Interviewer: The target is adenylate kinase from Aciduliprofundum: MRVVAAGVPGVGKTSILNEVAKRSRYPIVNYGTLMFEMAQAEGLVNDRDEMRKLPVSTQRDLQRRAAEEIAKMNDVIVDTHLTIKTPAGYFPGLPKWVLDAMKPEMIVVIEASAAEIFERRKRDATRKRDFEGIEDIEEHLKVNRYTAFACSIYTGATVLILKNNEGELEKAVDRFMGALK

The starting nanobody, numbered sequentially like the target, is: QVQLQESGGGLVQAGGSLRLSCAASGRLNTISAMGWFRQAPGKEREFVATVSTLVDNTVYADFVKGRFTLSRDNAKNMVYLQMNSLKPEDTAVYYCGALLMWAGSLSAEEVDYWGQGTQVTVSS

Folding the sequences together gives this model.
Amino acid sequence: MRVVAAGVPGVGKTSILNEVAKRSRYPIVNYGTLMFEMAQAEGLVNDRDEMRKLPVSTQRDLQRRAAEEIAKMNDVIVDTHLTIKTPAGYFPGLPKWVLDAMKPEMIVVIEASAAEIFERRKRDATRKRDFEGIEDIEEHLKVNRYTAFACSIYTGATVLILKNNEGELEKAVDRFMGALK
Amino acid sequence: QVQLQESGGGLVQAGGSLRLSCAASGRLNTISAMGWFRQAPGKEREFVATVSTLVDNTVYADFVKGRFTLSRDNAKNMVYLQMNSLKPEDTAVYYCGALLMWAGSLSAEEVDYWGQGTQVTVSS
């Protein structure tokens, strides 16, 4: 099946996906990396930072083509974002033209308490300039859930919510593995 | 599980060439990238070259660009590193690495599976 795995930054998605990758037959594809690899292979960018400088039409085309590559796979876990928080508001990480091409069958939403996410982000040396408050994190968690169900309505994909609070990694991995049948 | 076996190392004169091979076996459909890293005595293991497995995109470290060529034989599950114009500073143990989840980082810390390594020695 084609599975989307998403969560706000700091939720522990990478840790869960590392364990799932070791225990399952499912390849894990990072959506943004696939887009970057395609762009670099075509000579459109040299570095990942140049991706944002591409024309909007080129970015949209890369998004669609990456989703088409994923749709050729029978079993795949897509590491991506359901929502992107910007100063102008929330933007969908899986817009209509991506969902139409990708055809996901399950959406896994990985969550943790906003307080734990806040503390995890503070400990990350590469992310110390992030100063999103706990209330903003709580809002983003809710918007992710709303967006997951909107994608579910549109595609017919199921939604699985996994909690990854402190000490819950193995339980979350077990539930993820149980759903990959 | 993924298993990696390097071969093709040895002693060569400066300016010479070697071709390293990495044979991969196991659950290869789960690999997002494969590549070569090297470690000189007393140094950290450093990136040399990788290829993404889905789109066959290759990336090279700046210090070897133009001298080394990475290629893949998907039918044989082999990754090759053709090393030309070798210099004494290329002397190191060369490791094949495989990544389950490559997010575009060129760090050895993200490698999930390593081979045993093959020694390359370039004499003056």
């Amino acid at each position: 099946m084609r599975v989307v795995a998403a969560g706000v930054p700091g939720v522990g998605k990478t840790s869960i996906l590392n364990e799932v990758a070791k225990r399952s037959r499912y390849p894990i594809v990072n959506y943004g990396t696939l887009m970057f690899e395609m762009a670099q292979a075509e000579g459109l960018v040299n570095d990942r930072d140049e991706m944002r400088k591409l024309p909007v039409s080129t970015q949209r085309d890369l998004q669609r083509r990456a989703a088409e590559e994923i749709a050729k796979m029978n079993d795949v876990i897509v590491d991506t974002h359901l929502t992107i928080k910007t100063p102008a508001g929330y933007f969908p990480g899986l817009p209509k033209w991506v969902l139409d091409a990708m055809k996901p069958e399950m959406i896994v939403v990985i969550e943790a308490s906003a307080a734990e996410i806040f503390e995890r982000r503070k400990r990350d040396a590469t992310r110390k300039r992030d100063f999103e408050g706990i209330e903003d994190i709580e809002e983003h968690l809710k918007v992710n859930r709303y967006t997951a169900f909107a994608c579910s309505i549109y595609t017919g994909a199921t939604v699985l919510i996994l909690k990854n609070n402190e000490g819950e990694l193995e339980k979350a991995v077990d539930r993820f593995m149980g759903a990959l049948k | 599980q993924v298993q990696l076996q390097e071969s093709g190392g040895g002693l060569v004169q400066a300016g010479g060439s070697l071709r390293l091979s990495c044979a991969a076996s196991g659950r290869l459909n789960t690999i997002s990238a494969m590549g070569w890293f090297r470690q000189a005595p007393g140094k950290e293991r450093e990136f040399v070259a990788t290829v993404s497995t889905l789109v066959d995109n290759t990336v090279y470290a700046d210090f070897v660009k133009g001298r080394f060529t990475l290629s893949r034989d998907n039918a044989k599950n082999m990754v090759y590193l053709q090393m030309n114009s070798l210099k004494p500073e290329d002397t190191a143990v060369y490791y094949c690495g495989a990544l389950l989840m490559w997010a575009g980082s060129l760090s050895a810390e993200e490698v999930d599976y390593w081979g045993q390594g093959t020694q390359v020695t370039v004499s003056s």

Designer: The structures and binding effects here may be plausible, but they are all computed, not measured.

Interviewer: What happens with A33R in CDR1 and M101P in CDR3?

Designer: Predicted affinity is essentially unchanged, so the starting design remains the incumbent. Binder Ala33 has no steady contact, whereas arginine forms a salt bridge with target Glu37. Meanwhile, binder Met101 packs against target Leu17, Asn18 and Ile28, but proline only grazes Ile28, Asn30 and Thr33. The pose shifts, rearranging other contacts. A gain and a loss may be cancelling out.

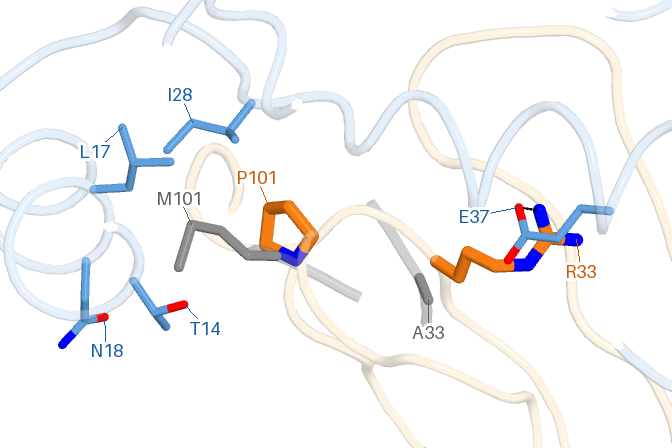
M101P and A33R near target Leu17, Asn18, Ile28 and Glu37, with old side chains gray, new ones orange and target residues blue. Dashes in these pictures mark polar contacts in a single prediction; the discussion ignores those that don't recur across predictions.

Interviewer: How about S52D in CDR2 with L100G in CDR3?

Designer: The pair is predicted to weaken binding greatly, leaving no reliable pose. Binder Ser52 lightly touches target Glu37, so aspartate could bring like charges together. Binder Leu100 rests on Ala21 and Lys22 in a target helix, and glycine has no side chain to replace it. Either could be responsible.

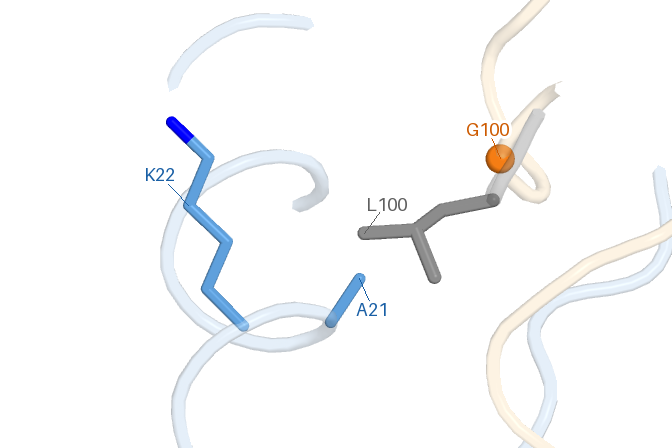
L100G, laid onto the incumbent's pose, beside target Ala21 and Lys22.

Interviewer: And L54V in CDR2 with G104A in CDR3?

Designer: This variant scores far below the incumbent and has no dependable placement. Binder Leu54 lies against target Val29, in a strand, and Leu34, in a helix. The shorter valine may not reach that hydrophobic patch. Binder Gly104 only brushes target Thr33, though alanine could restrict the loop. This pairing cannot separate the effects.

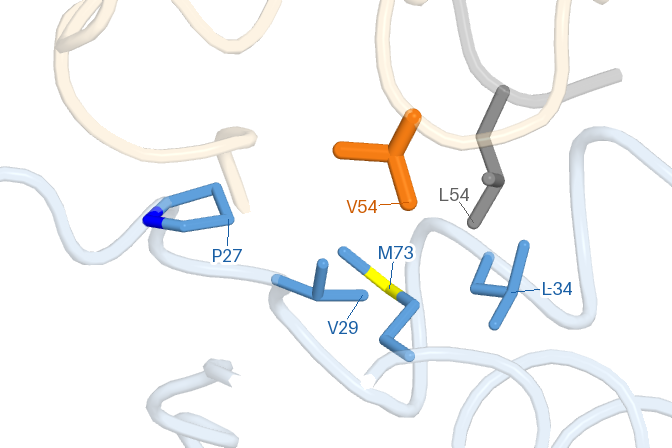
L54V among target Pro27, Val29, Leu34 and Met73.

Interviewer: What does N57W in CDR2 do alongside G104S?

Designer: The result is expected to be a much weaker binder, with its position unresolved. Binder Asn57 hydrogen-bonds to target Glu37 and Gln40 and sits against Ala41. Tryptophan is much bulkier and probably cannot reproduce those bonds. But the binder also loses Gly104 near target Thr33, so the cause is ambiguous.

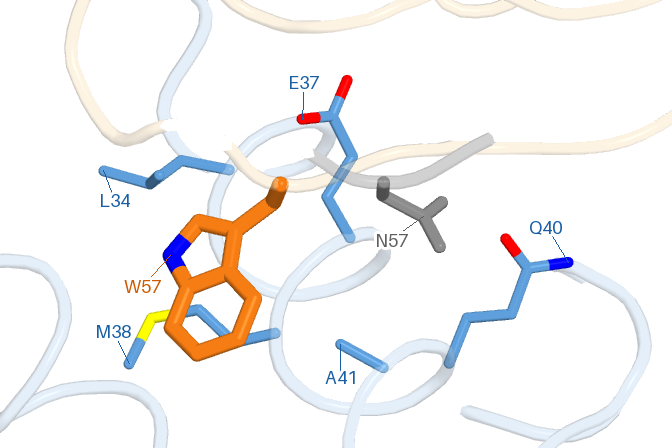
N57W near target Glu37, Met38, Gln40 and Ala41.

Interviewer: What about S32E alone, in CDR1?

Designer: It is computed to be highly unfavorable, and no convincing pose emerges. Binder Ser32 makes only glancing contact with Ile28 in the target's strand. Glutamate may be too long for that space, or its charge may be costly to bury beside a hydrophobic residue.

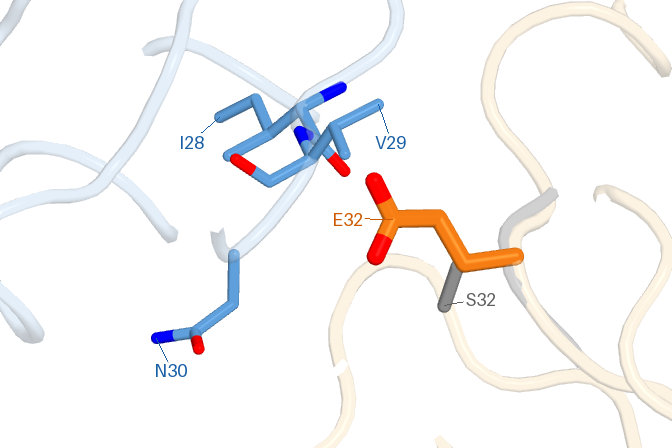
S32E, laid onto the incumbent's pose, near target Ile28, Val29 and Asn30.

Interviewer: Suppose CDR3 takes L100D and M101T.

Designer: Predicted affinity is far lower, with no trustworthy arrangement of the complex. In the incumbent, binder Leu100 covers target Ala21 and Lys22, while Met101 reaches Leu17, Asn18 and Ile28. Shorter, more polar replacements probably give up that packing, and the nearby lysine seems insufficient to compensate for it by attracting aspartate.

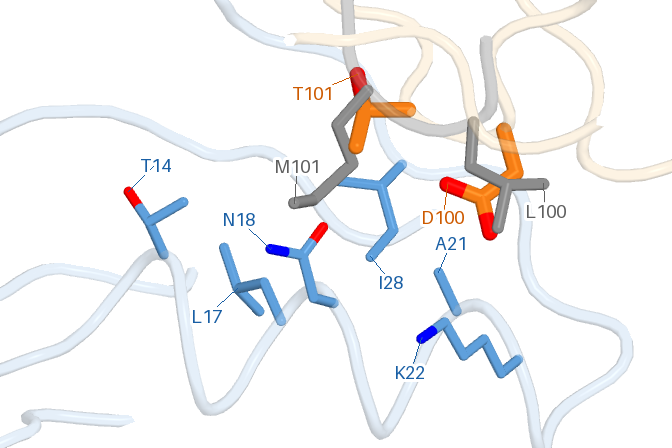
M101T and L100D, laid onto the incumbent's pose, near target Leu17, Asn18, Ala21, Lys22 and Ile28.

Interviewer: How does G104A fare by itself?

Designer: It is predicted to weaken binding sharply, again without a credible pose. Binder Gly104's faint contact with target Thr33 doesn't explain this. Perhaps CDR3 needs a backbone shape that glycine allows, or lacks room for a side chain. Since this edit suffices for the loss, the earlier pairing tells us little about L54V.

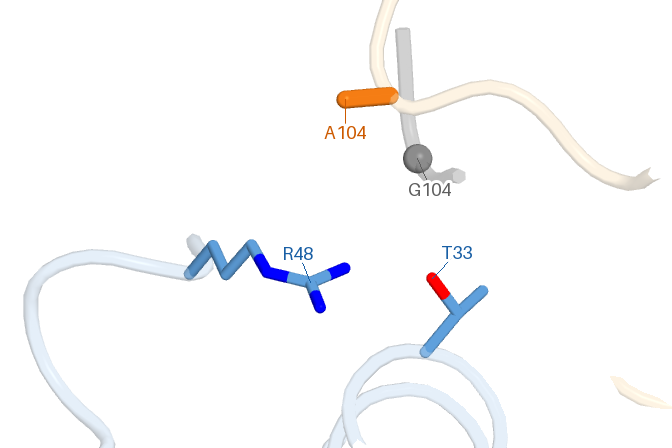
G104A near target Thr33 and Arg48.

Interviewer: What comes of S32N?

Designer: It scores above the starting design and becomes the incumbent. Where binder Ser32 merely skims target Ile28, asparagine hydrogen-bonds to that residue's backbone. A neutral amide, shorter than glutamate, seems to suit the edge of this strand, where even a hydrophobic residue offers polar backbone atoms.

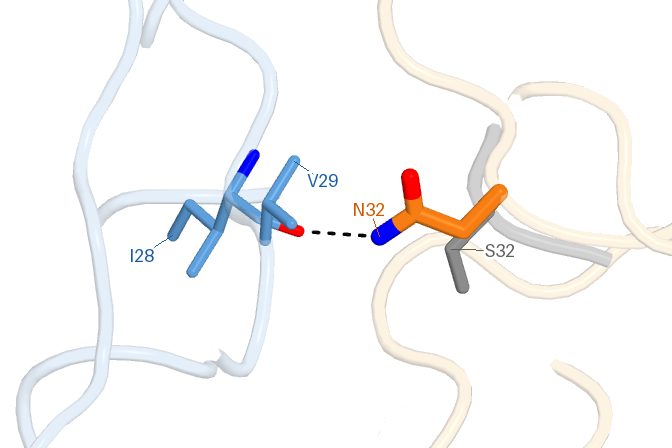
S32N beside target Ile28 and Val29.

Interviewer: With Asn32 in place, what about V55I in CDR2 and A103H in CDR3?

Designer: Predicted affinity is higher, and both edits join the incumbent. Binder Val55 packs against target Glu37 and Met38, and the larger isoleucine keeps those while reaching Leu34 and Glu69. Binder Ala103 hardly meets target Thr33 and Arg48, whereas His103 hydrogen-bonds to Arg48 through its own backbone. Fuller packing and the new bond could each help, but neither edit is isolated.

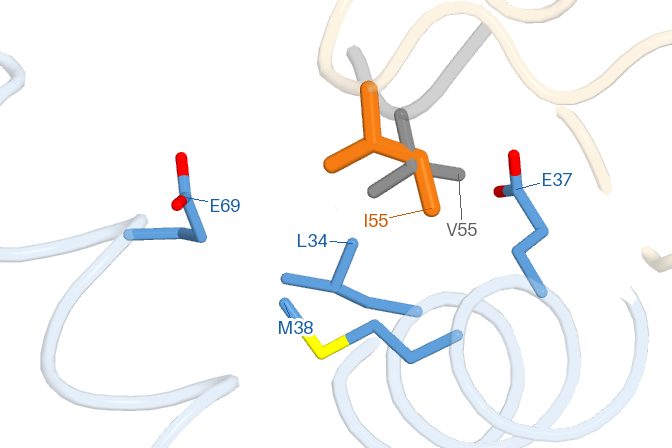
V55I among target Leu34, Glu37, Met38 and Glu69.

Interviewer: How do N57Y and L100I compare with that design?

Designer: Together they are computed to be very unfavorable, and the pose becomes uncertain. Binder Asn57 here bonds to target Gln40 and touches Ala41, a spot where tyrosine's ring may not fit. Isoleucine is hydrophobic like binder Leu100, but branches nearer the backbone, which could disturb packing on target Ala21 and Lys22. The blame could fall on either.

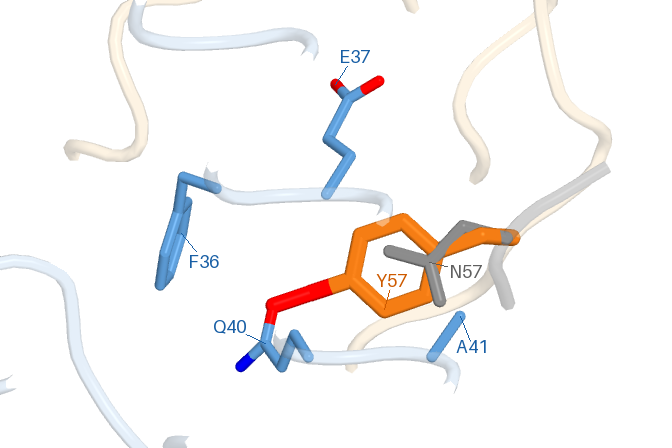
N57Y near target Phe36, Glu37, Gln40 and Ala41.

Interviewer: And N32E?

Designer: That variant is expected to be a far weaker binder, with no settled pose. Binder Asn32 bonds to the backbone of target Ile28, and a charged glutamate cannot donate a hydrogen bond as the amide can. Glutamate also fares badly in place of serine, which suggests its own length or charge is the problem.

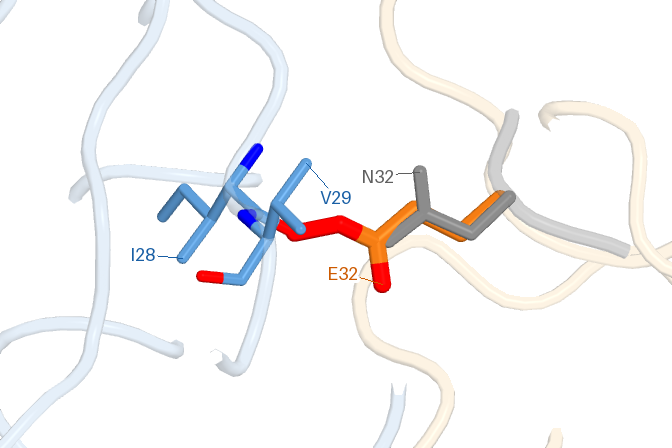
N32E beside target Ile28 and Val29.

Interviewer: What does L54M do?

Designer: It scores about level with the incumbent, so leucine stays. Binder Leu54 now contacts target Val29, Leu34 and Met73. Methionine retains these and extends to Glu69 and Ile70, while binder Ile55 loses Glu69. The patch appears to accept either hydrophobic side chain, with the extra reach partly just redistributing contact.

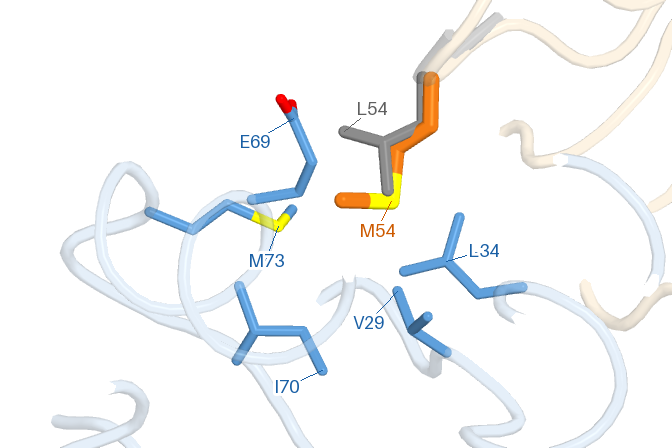
L54M among target Val29, Leu34, Glu69, Ile70 and Met73.

Interviewer: What about R27V in CDR1 with I55S?

Designer: Predicted affinity is much lower. Binder Arg27 lies along Arg25 in a target loop, which valine scarcely reaches. Serine at binder position 55 hydrogen-bonds to target Glu37 but gives up isoleucine's packing on Leu34, Glu37, Met38 and Glu69. Binder Asn57 also leaves target Ala41. The new bond apparently cannot repay the combined losses.

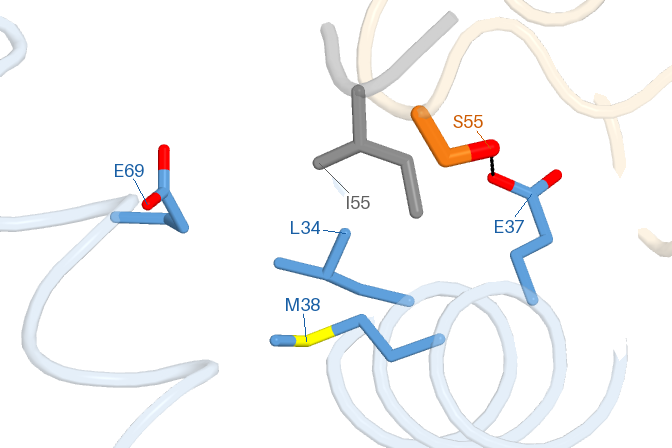
I55S near target Leu34, Glu37, Met38 and Glu69.

Interviewer: How does M101V turn out?

Designer: It is predicted to weaken binding, so the incumbent stands. Binder Met101 spans target Leu17, Asn18, Ala21 and Ile28, while valine keeps only Ile28. Binder His103 gains a backbone hydrogen bond with target Thr33, but seemingly not enough to compensate. Methionine's length probably matters for bridging helix and strand.

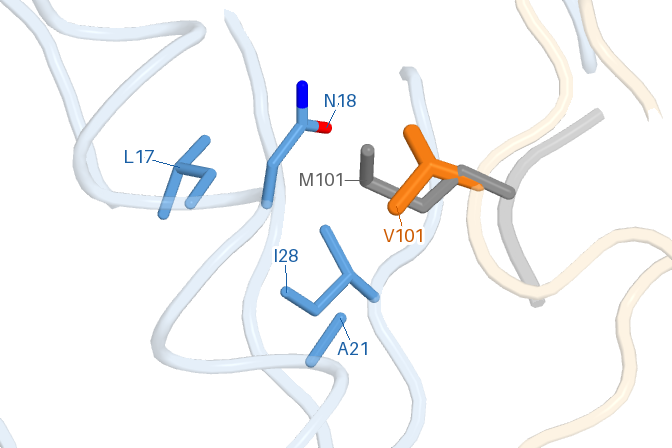
M101V near target Leu17, Asn18, Ala21 and Ile28.

Interviewer: And A33R on its own?

Designer: This variant is expected to be a stronger binder and becomes the incumbent. Arginine turns binder position 33, otherwise without steady contact, into a salt bridge partner for target Glu37. Binder Asn57 gains a bond to Glu37's backbone but loses Ala41. Binder Asn32 and Ser52 lose their hydrogen bonds to target Ile28 and Glu37, respectively. The charge pairing seems to outweigh those losses. M101P may have masked this benefit earlier, although the surrounding design differs too.

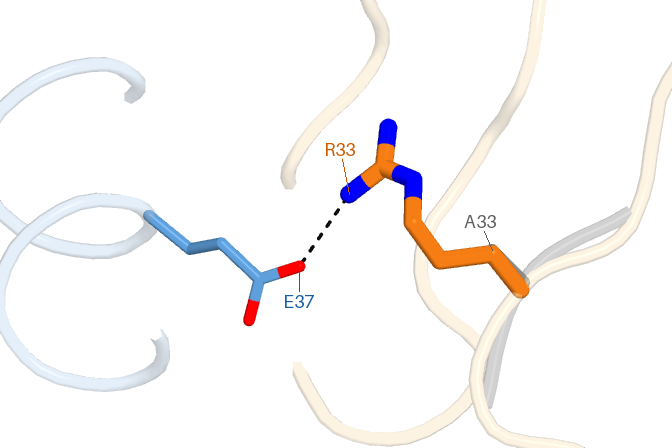
A33R beside target Glu37.

Interviewer: Which design comes out best overall?

Designer: The one carrying S32N, A33R, V55I and A103H. Its predicted affinity is far higher than the start's, and its modelled interface is confident. The sequence is: QVQLQESGGGLVQAGGSLRLSCAASGRLNTINRMGWFRQAPGKEREFVATVSTLIDNTVYADFVKGRFTLSRDNAKNMVYLQMNSLKPEDTAVYYCGALLMWHGSLSAEEVDYWGQGTQVTVSS

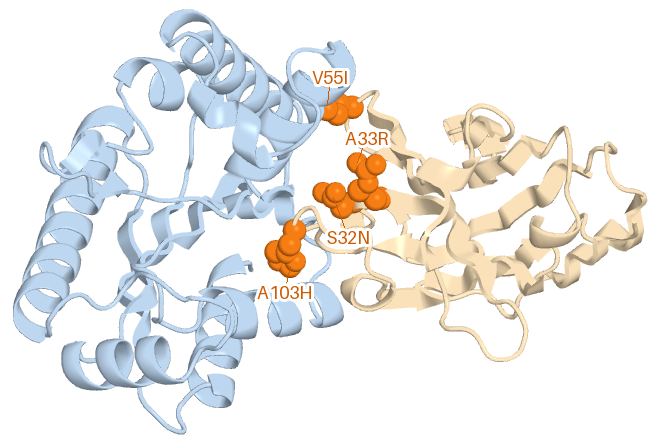
The final complex, with the target pale blue, the binder pale orange and side chains that differ from the start as orange spheres.

Interviewer: So what does this target want from a binder?

Designer: The predictions favor hydrophobic packing with well-placed polar partners. Binder position 54 suits leucine or methionine against target Val29, Leu34 and Met73, with Ile55 alongside covering Leu34, Glu37, Met38 and Glu69. In CDR3, they favor long Met101 against target Leu17, Asn18 and Ile28. Binder Leu100 covers target Ala21 and Lys22, and Trp102 covers Thr33 and Glu37, though neither is tested alone.

On the polar side, they favor binder Arg33 opposite target Glu37 and a small neutral residue, preferably asparagine, at 32, even though its hydrogen bond does not persist. Binder Asn57 bonds to target Glu37 and Gln40, while Arg27, Asn29 and Thr30 hold the target's Arg23 to Arg25 stretch.

They argue against glutamate at binder position 32, valine at 101 and replacing Gly104, even with alanine. Aromatic rings at 57, substitutes for Leu100 and shorter residues at 27 and 55 also look risky, but that evidence comes only from paired edits.